# Variants of an antibody Fv against an archaeal Trm112 family protein

The starting design was an antibody Fv that sat against an archaeal Trm112 family protein mainly through its VH loops. The structures and outcomes described here are a model's predictions, plausible but not verified by measurement.

Target sequence: MRRWLLDILVCPIDKSDLQLRVFDESNDEIMEGVLICSRCKRLYPIIKGIPVLLPDELRDKSVEQEFYNRWKDRLV

Starting design: VH: QVQLVQSGAEVKKPGASVKVSCKASGYTSTNEIVHWVRQAPGQGLEWMGYIFPEYGVTKYNEKFKGKATMTSDTSASTAYMELSSLRSDDTAVYYCARYEFGDSNALLYWGQGTTVTVSS VL: DIVMTQSPSTLSASVGDRVTITCKASQSIRSYLAWYQQKPGKAPKLLISDASTLQSGVPSRFSGSGSGTEFTLTISSLQPDDFATYFCQQYYRLPLTFGQGTKLEIK

Here is the predicted structure of the unmutated complex.
């Protein structure tokens, strides 16, 4: 994900602005990280450069569990 | 906005186990990290670890590996901490606490605490 | 582990006094520091995050400053409700660690 996408991306639930926490970045591209809704505080992981900007019912929890387990030292 | 309600006080004998619950309710969802903090009588605060309840992902303070087991039930919006092989020095108040992602990672929401007393 | 050291351990003061509590980290934690207030039999209450950001609903007589390894909590005019124990806590690196606490006693 490129950083400039933050200017146009919104929370898929309430269309509020997103905050960014970077875990891994390569060549000005965010490869791993978390987007955080500034209003509802829902988390949307960035996995292999792709932001998971989906409603809760459409998300793959097993993929996201693997992601959060990889980054568990960075979740504080 | 977010309330954390913990299970009631427990009195246990050495060698027993105890399971403390922390139920979240309120405006924000159950997908936020839950920290566990202990306070022995007259002592300071000590971080035990966290669980991310939505995914069951855990991180323990090395000091409590083998003593504490953290689990969750997302359908009940509840995190659990089990203490095994209790000793008298496990006597403490145990808190659950959370922060909101996007704000600071300081612990904004605290449960009321669960007193665990271990006596012969 | 990052050791957090508070001073003083106990502080006696009168209503209206200016009170300062110090917290020192064993290594730089930048500004990832919180201050908590705890009254007997109660859970800790967050006062200040990010070294200096006052939490909503906390009286403006509370302030925090510092960065790196040295931090202060200041109460500009002590009130009777401020009798409590105060803890600093770093959230820069795991394990999360707290200071030993400062008991503020009103004369």

Numbering is sequential along each chain, and binder residues are marked VH or VL.

CDR-H2 lay along a helical stretch of the target. VH Tyr55 rested against target Lys61, Glu64, Gln65 and Tyr68, while VH Phe52 and Val57 also gathered around target Tyr68. In CDR-H3, VH Phe101 met the target's strands at Arg21 and Leu43, and VH Asp103 formed a salt bridge with target Lys41. The target's C-terminal loop, Lys72 to Val76, lay among VH Ile33, Tyr50, Lys59, Tyr99 and Asn105 and VL Leu94 and Leu96.

Each trial edited the best design so far, called the parent sequence, and was compared with it.

## Trial 1: VH 99, 101 and 102

After editing VH tyrosine 99 to glutamate, phenylalanine 101 to leucine and glycine 102 to isoleucine, the binder was predicted to bind far more loosely. VH Tyr99 had hydrogen-bonded to the backbone of target Leu75, VH Phe101 had covered target Arg21 and Leu43, and the VH Gly102 backbone had bonded to target Gln19. The variant could not be placed reliably, and no single edit could be blamed.

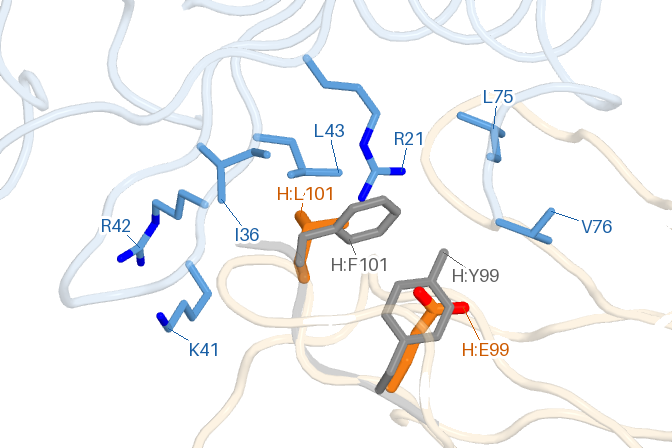
VH phenylalanine 101 to leucine and tyrosine 99 to glutamate on the parent's pose, with old side chains gray, new ones orange, and target residues including Arg21, Leu43 and Leu75 blue. Throughout, dashed lines are the polar contacts of just the one model drawn; a bond that most other predictions lack is treated as absent in the text.

## Trial 2: VL 91

Against the parent sequence, VL tyrosine 91 to serine won on predicted binding and was carried forward. The tyrosine had made no consistent target contact, and the serine only grazed target Val76. Elsewhere, VH Phe101 gained target Phe23 and Val34, while VH Tyr99 and Asn105 lost their hydrogen bonds to the target's terminal backbone. Removing the bulky ring may have let CDR-H3 settle into better hydrophobic packing.

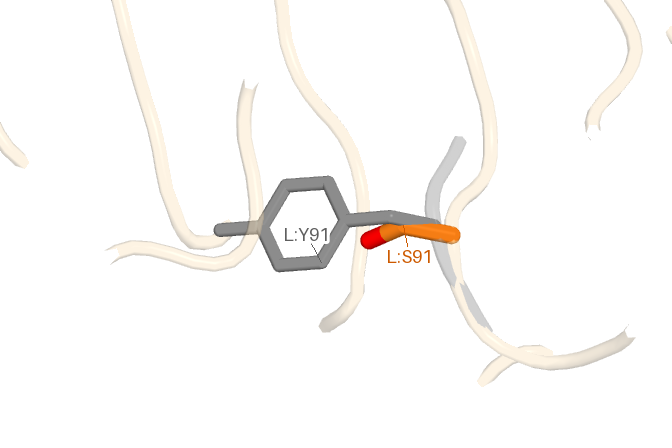
VL tyrosine 91 to serine, with no target residue near enough to draw.

## Trial 3: VH 50

Predicted binding after editing VH tyrosine 50 to phenylalanine was worse than that of the parent sequence. The ring still lay against target Leu75 and now packed against target Lys72, but its hydrogen bond to the Lys72 backbone was gone. A new bond from the VH Thr58 backbone to that lysine apparently did not make up for the missing hydroxyl.

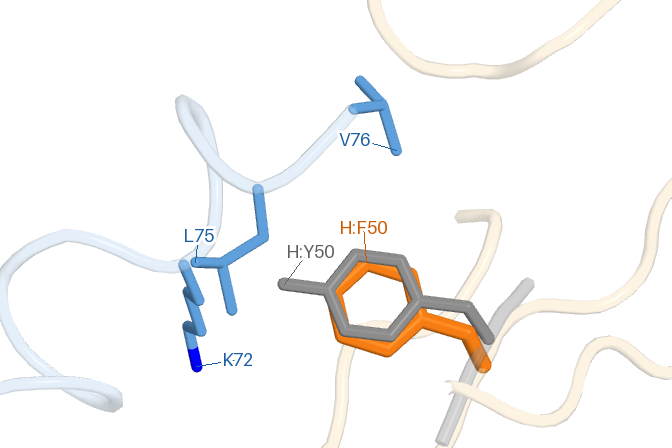
VH tyrosine 50 to phenylalanine, with target Lys72, Leu75 and Val76.

## Trial 4: VH 52

For binding to the target, VH phenylalanine 52 to arginine was predicted to be very harmful. The phenyl ring had bridged target Leu43 and Tyr68, spanning strand and helix. No dependable pose emerged for the variant, plausibly because this hydrophobic patch offered little to repay stripping water from a charged group.

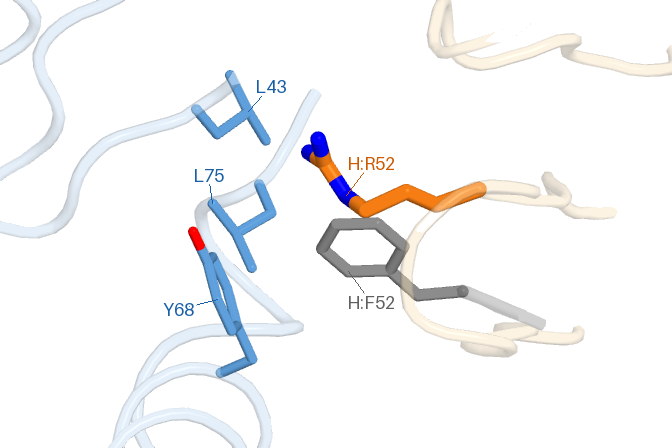
VH phenylalanine 52 to arginine, with target Leu43, Tyr68 and Leu75.

## Trial 5: VL 94

After editing VL leucine 94 to phenylalanine, the binder was expected to bind about as before, so the leucine stayed. The ring kept the contacts with target Asp73 and Val76 and added target Leu75. There seemed to be room for a larger hydrophobic side chain, but no clear reward for it.

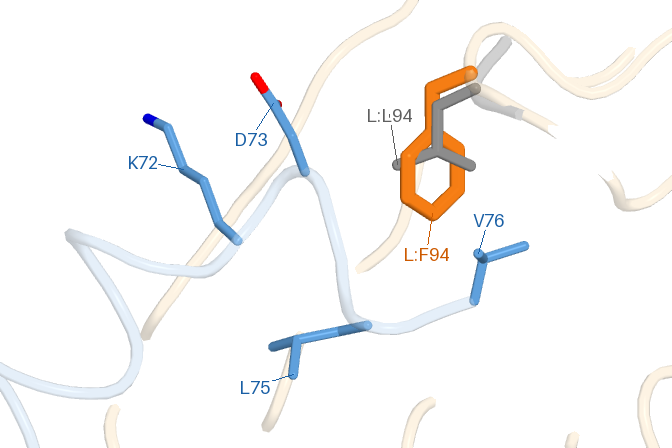
VL leucine 94 to phenylalanine, with target Asp73, Leu75 and Val76.

## Trial 6: VH 55

Against the parent sequence, VH tyrosine 55 to tryptophan lost heavily on predicted binding. Besides packing along the helix, the tyrosine had hydrogen-bonded to target Glu64 through its side chain and to target Gln65 through its backbone. The variant's placement was uncertain, but an indole is broader and lacks the hydroxyl, so it probably could not reproduce that fit.

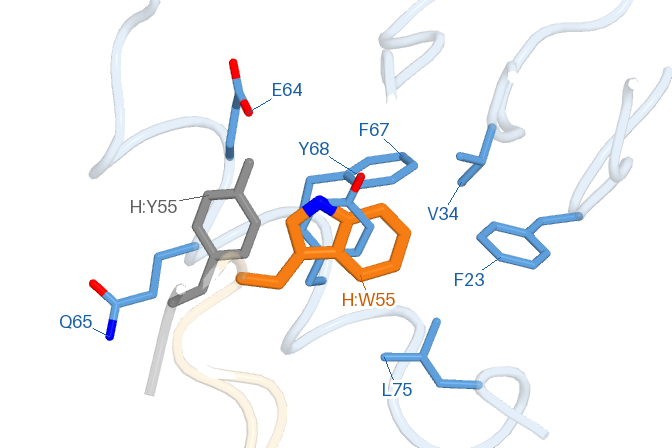
VH tyrosine 55 to tryptophan on the parent's pose, with target Glu64, Gln65 and Tyr68.

## Trial 7: VH 55

Modelled binding after editing VH tyrosine 55 to leucine was far worse than that of the parent sequence, and no trustworthy complex resulted. Leucine is hydrophobic but has neither a flat ring to lay against target Tyr68 nor a hydroxyl for target Glu64. Hydrophobicity alone was apparently not enough here.

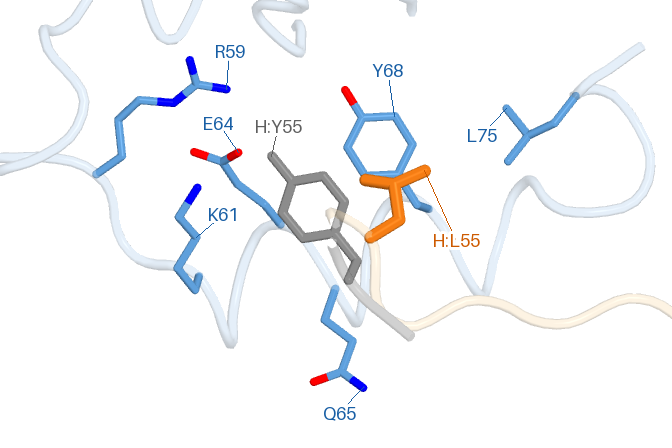
VH tyrosine 55 to leucine on the parent's pose, with target Lys61, Glu64, Gln65 and Tyr68.

## Trial 8: VH 99 and 100, VL 91

For binding to the target, combining VH tyrosine 99 to arginine, VH glutamate 100 to arginine and VL serine 91 to alanine was computed to be very harmful. VH Tyr99 had packed against target Val76, which VL Ser91 only brushed, and VH Glu100 had no persistent contact. Added positive charge in a loop facing target Arg21 and Lys41 was a plausible cause, though there was no reliable structure to check.

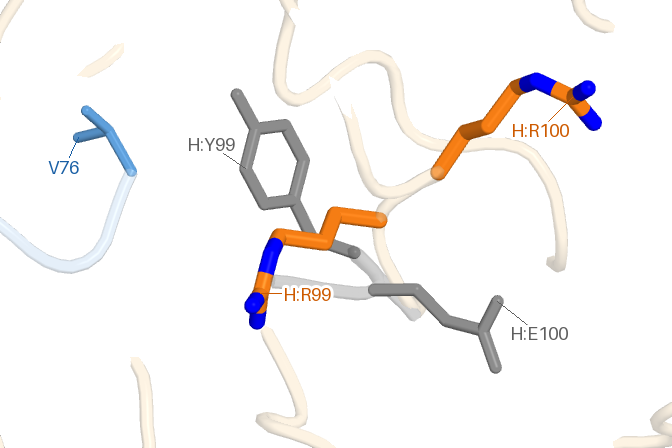
VH tyrosine 99 to arginine and glutamate 100 to arginine on the parent's pose, with target Val76.

## Trial 9: VH 55 and 101, VL 94

After editing VH tyrosine 55 to glutamate, VH phenylalanine 101 to methionine and VL leucine 94 to threonine, the binder was predicted to bind much more loosely. VH Glu55 kept the backbone bond to target Gln65 but set a negative charge beside target Glu64. VH Met101 touched target Ile36 and Leu75, giving up the ring's contacts with target Arg21, Phe23, Val34 and Leu43. VL Thr94 gained hydrogen bonds to target Asp73 but left target Val76. Repulsion and lost packing together probably outweighed the new polar contacts.

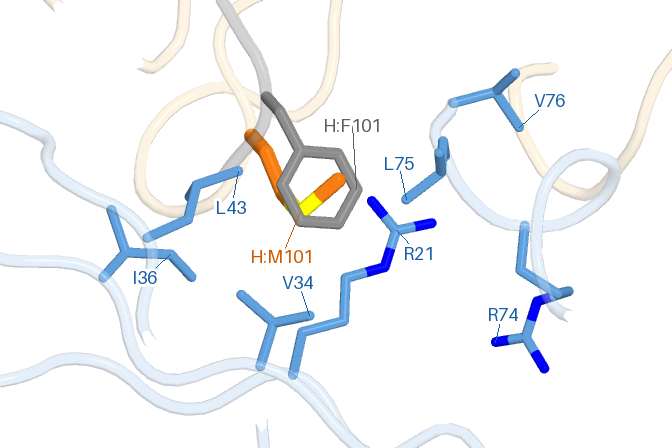
VH phenylalanine 101 to methionine, with target Arg21, Val34, Ile36, Leu43 and Leu75.

## Trial 10: VH 105, VL 91 and 94

Against the parent sequence, VH asparagine 105 to arginine with VL serine 91 to alanine and VL leucine 94 to arginine lost by a wide margin on predicted binding. VL Leu94 had packed against target Asp73 and Val76, while the other edited residues skimmed that valine. The model found no convincing pose, perhaps because the long, charged arginines crowded the target's C-terminus.

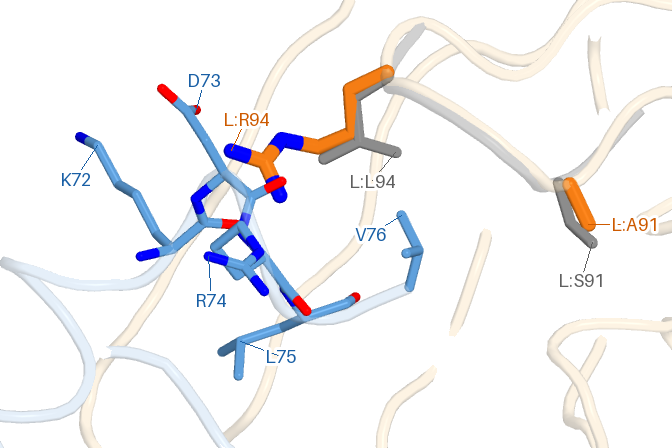
VL leucine 94 to arginine and serine 91 to alanine on the parent's pose, with target Asp73, Arg74 and Val76.

## Trial 11: VH 30, 33 and 99

Predicted binding after editing VH threonine 30 to isoleucine, isoleucine 33 to proline and tyrosine 99 to proline was far worse than that of the parent sequence. VH Thr30 and Ile33 had lightly touched target Arg42 and Leu75, respectively, and VH Tyr99 had rested on target Val76. Proline restricts the backbone and removes its amide hydrogen, so the loops may have been distorted, but the pose was too uncertain to tell.

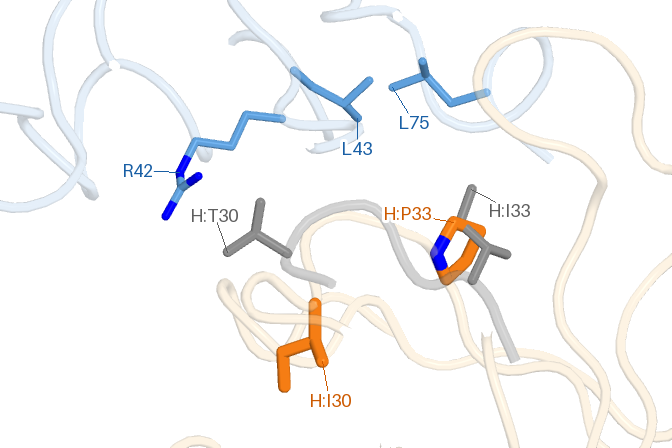
VH threonine 30 to isoleucine and isoleucine 33 to proline, with target Arg42, Leu43 and Leu75.

## Trial 12: VH 57

For binding to the target, VH valine 57 to glutamate was predicted to be severely harmful. The valine had fitted against target Tyr68 and Asn69, and the variant had no well-defined binding position. A carboxylate probably sat poorly where a compact nonpolar group had covered the helix.

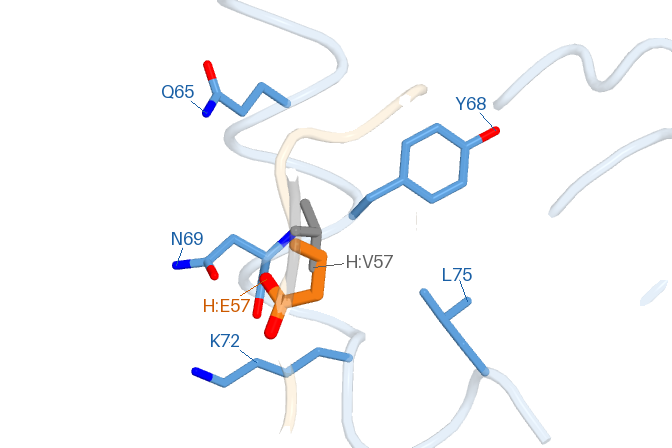
VH valine 57 to glutamate on the parent's pose, with target Tyr68, Asn69 and Lys72.

## Trial 13: VH 55

After editing VH tyrosine 55 to arginine, the binder was expected to bind far more loosely. Arginine could in principle have paired with target Glu64, yet no credible pose appeared. Together with the other replacements here, this suggested that the helix needed tyrosine's particular combination of ring shape and hydroxyl.

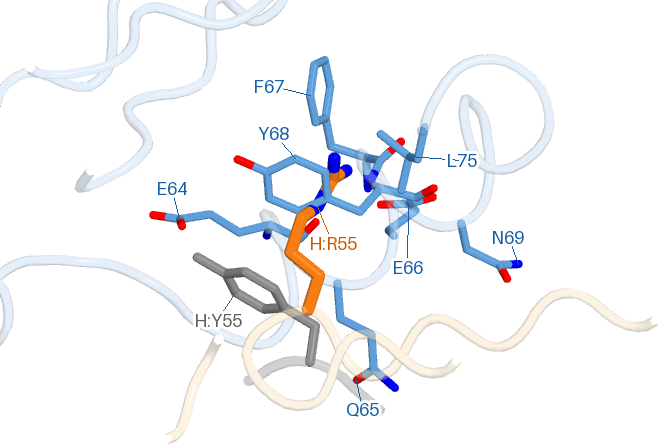
VH tyrosine 55 to arginine on the parent's pose, with target Glu64, Gln65 and Tyr68.

## Trial 14: VH 56

Against the parent sequence, VH glycine 56 to aspartate won on modelled binding and was kept. The glycine had no lasting target contact, the aspartate just reached target Gln65, and VH Phe101 picked up target Val76. These modest changes did not clearly explain the gain. Replacing a flexible glycine may have steadied CDR-H2.

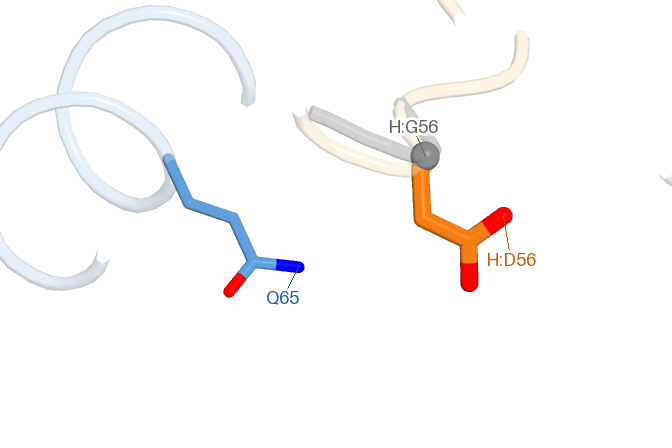
VH glycine 56 to aspartate, with target Gln65.

## Trial 15: VH 27, 32 and 99

Predicted binding after editing VH tyrosine 27 to tryptophan, glutamate 32 to aspartate and tyrosine 99 to tryptophan was better than that of the parent sequence, and all three edits were carried forward. VH Trp99 packed against target Val76 as the tyrosine had. VH 27 lost a faint contact with target Cys40, and VH 32 made no regular contact before or after. VH Glu100 gained packing with target Lys41, while VH Phe101 left target Arg21, Phe23 and Val34. The larger ring at VH 99 may have helped, but neither the contacts nor a separate variant established that.

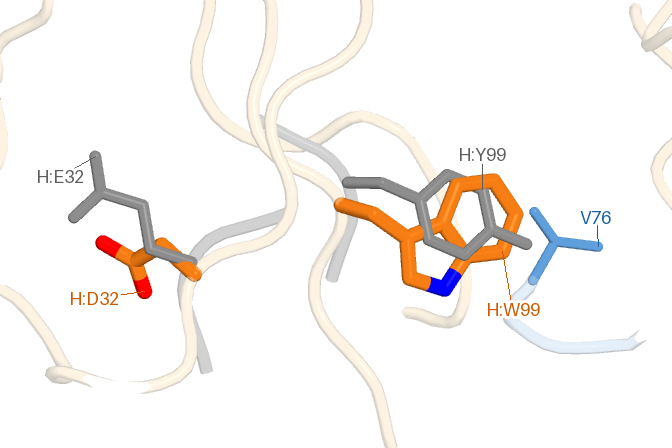
VH tyrosine 99 to tryptophan and glutamate 32 to aspartate, with target Val76.

## Trial 16: VL 91

For binding to the target, VL serine 91 to alanine was predicted to be inconsequential, and the serine stayed. Either residue only grazed target Val76. The earlier advantage over tyrosine therefore probably came from small size, with the serine hydroxyl contributing little.

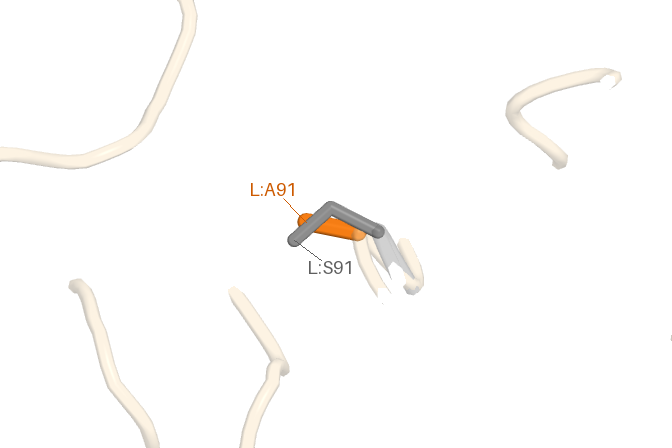
VL serine 91 to alanine, with no target residue near enough to draw.

## Trial 17: VH 31 and 103, VL 91

After editing VH asparagine 31 to serine, VH aspartate 103 to glutamate and VL serine 91 to glutamate, the binder was predicted to bind far more loosely. VH Asp103 had held a hydrogen bond to target Gln19 and a salt bridge to target Lys41. The longer glutamate, despite its identical charge, kept only a glancing contact with Gln19. VL Glu91 brought bulk and charge near target Val76, which VH Phe101 no longer reached. Either glutamate could have been costly, and new packing by VH Ser31 on target Leu43 and VH Trp99 on target Leu75 did not compensate.

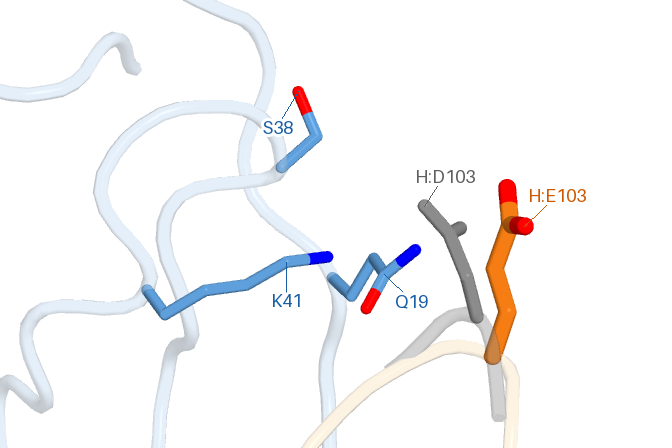
VH aspartate 103 to glutamate, with target Gln19, Ser38 and Lys41.

## Trial 18: VH 27 and 32, VL 94

Against the parent sequence, VH tryptophan 27 to tyrosine with VH aspartate 32 to glutamate and VL leucine 94 to arginine lost heavily on predicted binding, leaving no reliable pose. The VH edits restored starting residues at positions without stable target contacts. Suspicion thus fell on the arginine, which replaced a leucine packed against target Asp73 and Val76 and had also featured in trial 10, although it was never tested alone.

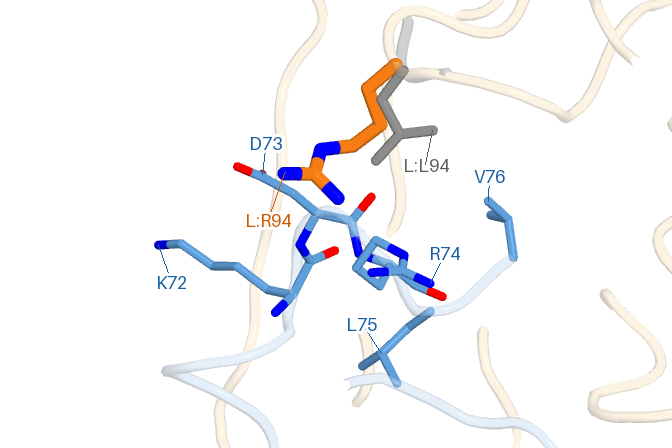
VL leucine 94 to arginine on the parent's pose, with target Asp73, Arg74 and Val76.

## What this target wants from a binder

The best design was that of trial 15, predicted to bind far better than the start. It carried VL serine 91 with VH tryptophan 27, aspartate 32, aspartate 56 and tryptophan 99, and its interface was modelled with confidence.

Final design: VH: QVQLVQSGAEVKKPGASVKVSCKASGWTSTNDIVHWVRQAPGQGLEWMGYIFPEYDVTKYNEKFKGKATMTSDTSASTAYMELSSLRSDDTAVYYCARWEFGDSNALLYWGQGTTVTVSS VL: DIVMTQSPSTLSASVGDRVTITCKASQSIRSYLAWYQQKPGKAPKLLISDASTLQSGVPSRFSGSGSGTEFTLTISSLQPDDFATYFCQQSYRLPLTFGQGTKLEIK

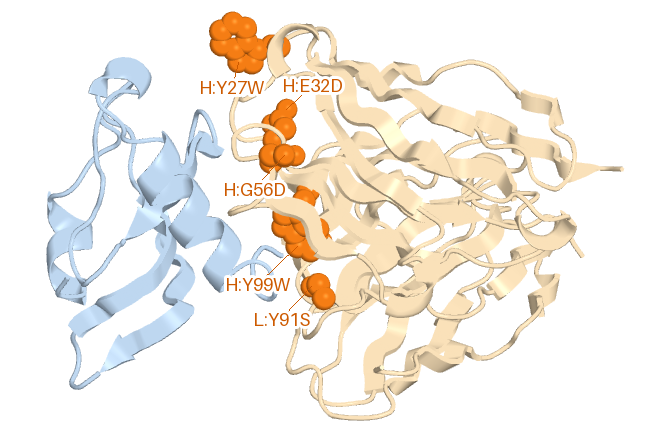
The whole final complex, with the target pale blue, the binder pale orange and the side chains that differ from the start as orange spheres.

Along the target's helix, the predictions favored tyrosine at VH 55, bonded to target Glu64, with nonpolar VH Phe52 and Val57 around target Tyr68 and aspartate over glycine at VH 56. On the strands they favored VH Phe101 against target Ile36 and Leu43, and the short acid VH Asp103 at target Gln19 and Lys41, though these positions were only edited alongside others.

At the target's C-terminal loop, they favored the VH Tyr50 hydroxyl for the Lys72 backbone, an aromatic ring at VH 99, leucine or phenylalanine at VL 94, and a small residue at VL 91. The salt bridge from VH Lys59 to target Asp73 was present in the final design but untested.

The predictions argued against replacing VH Tyr55 or putting charge at VH 52 or 57. On the less direct evidence of combined edits, they also disfavored arginine at VL 94 or in CDR-H3, glutamate at VL 91, and proline at VH 33 and 99.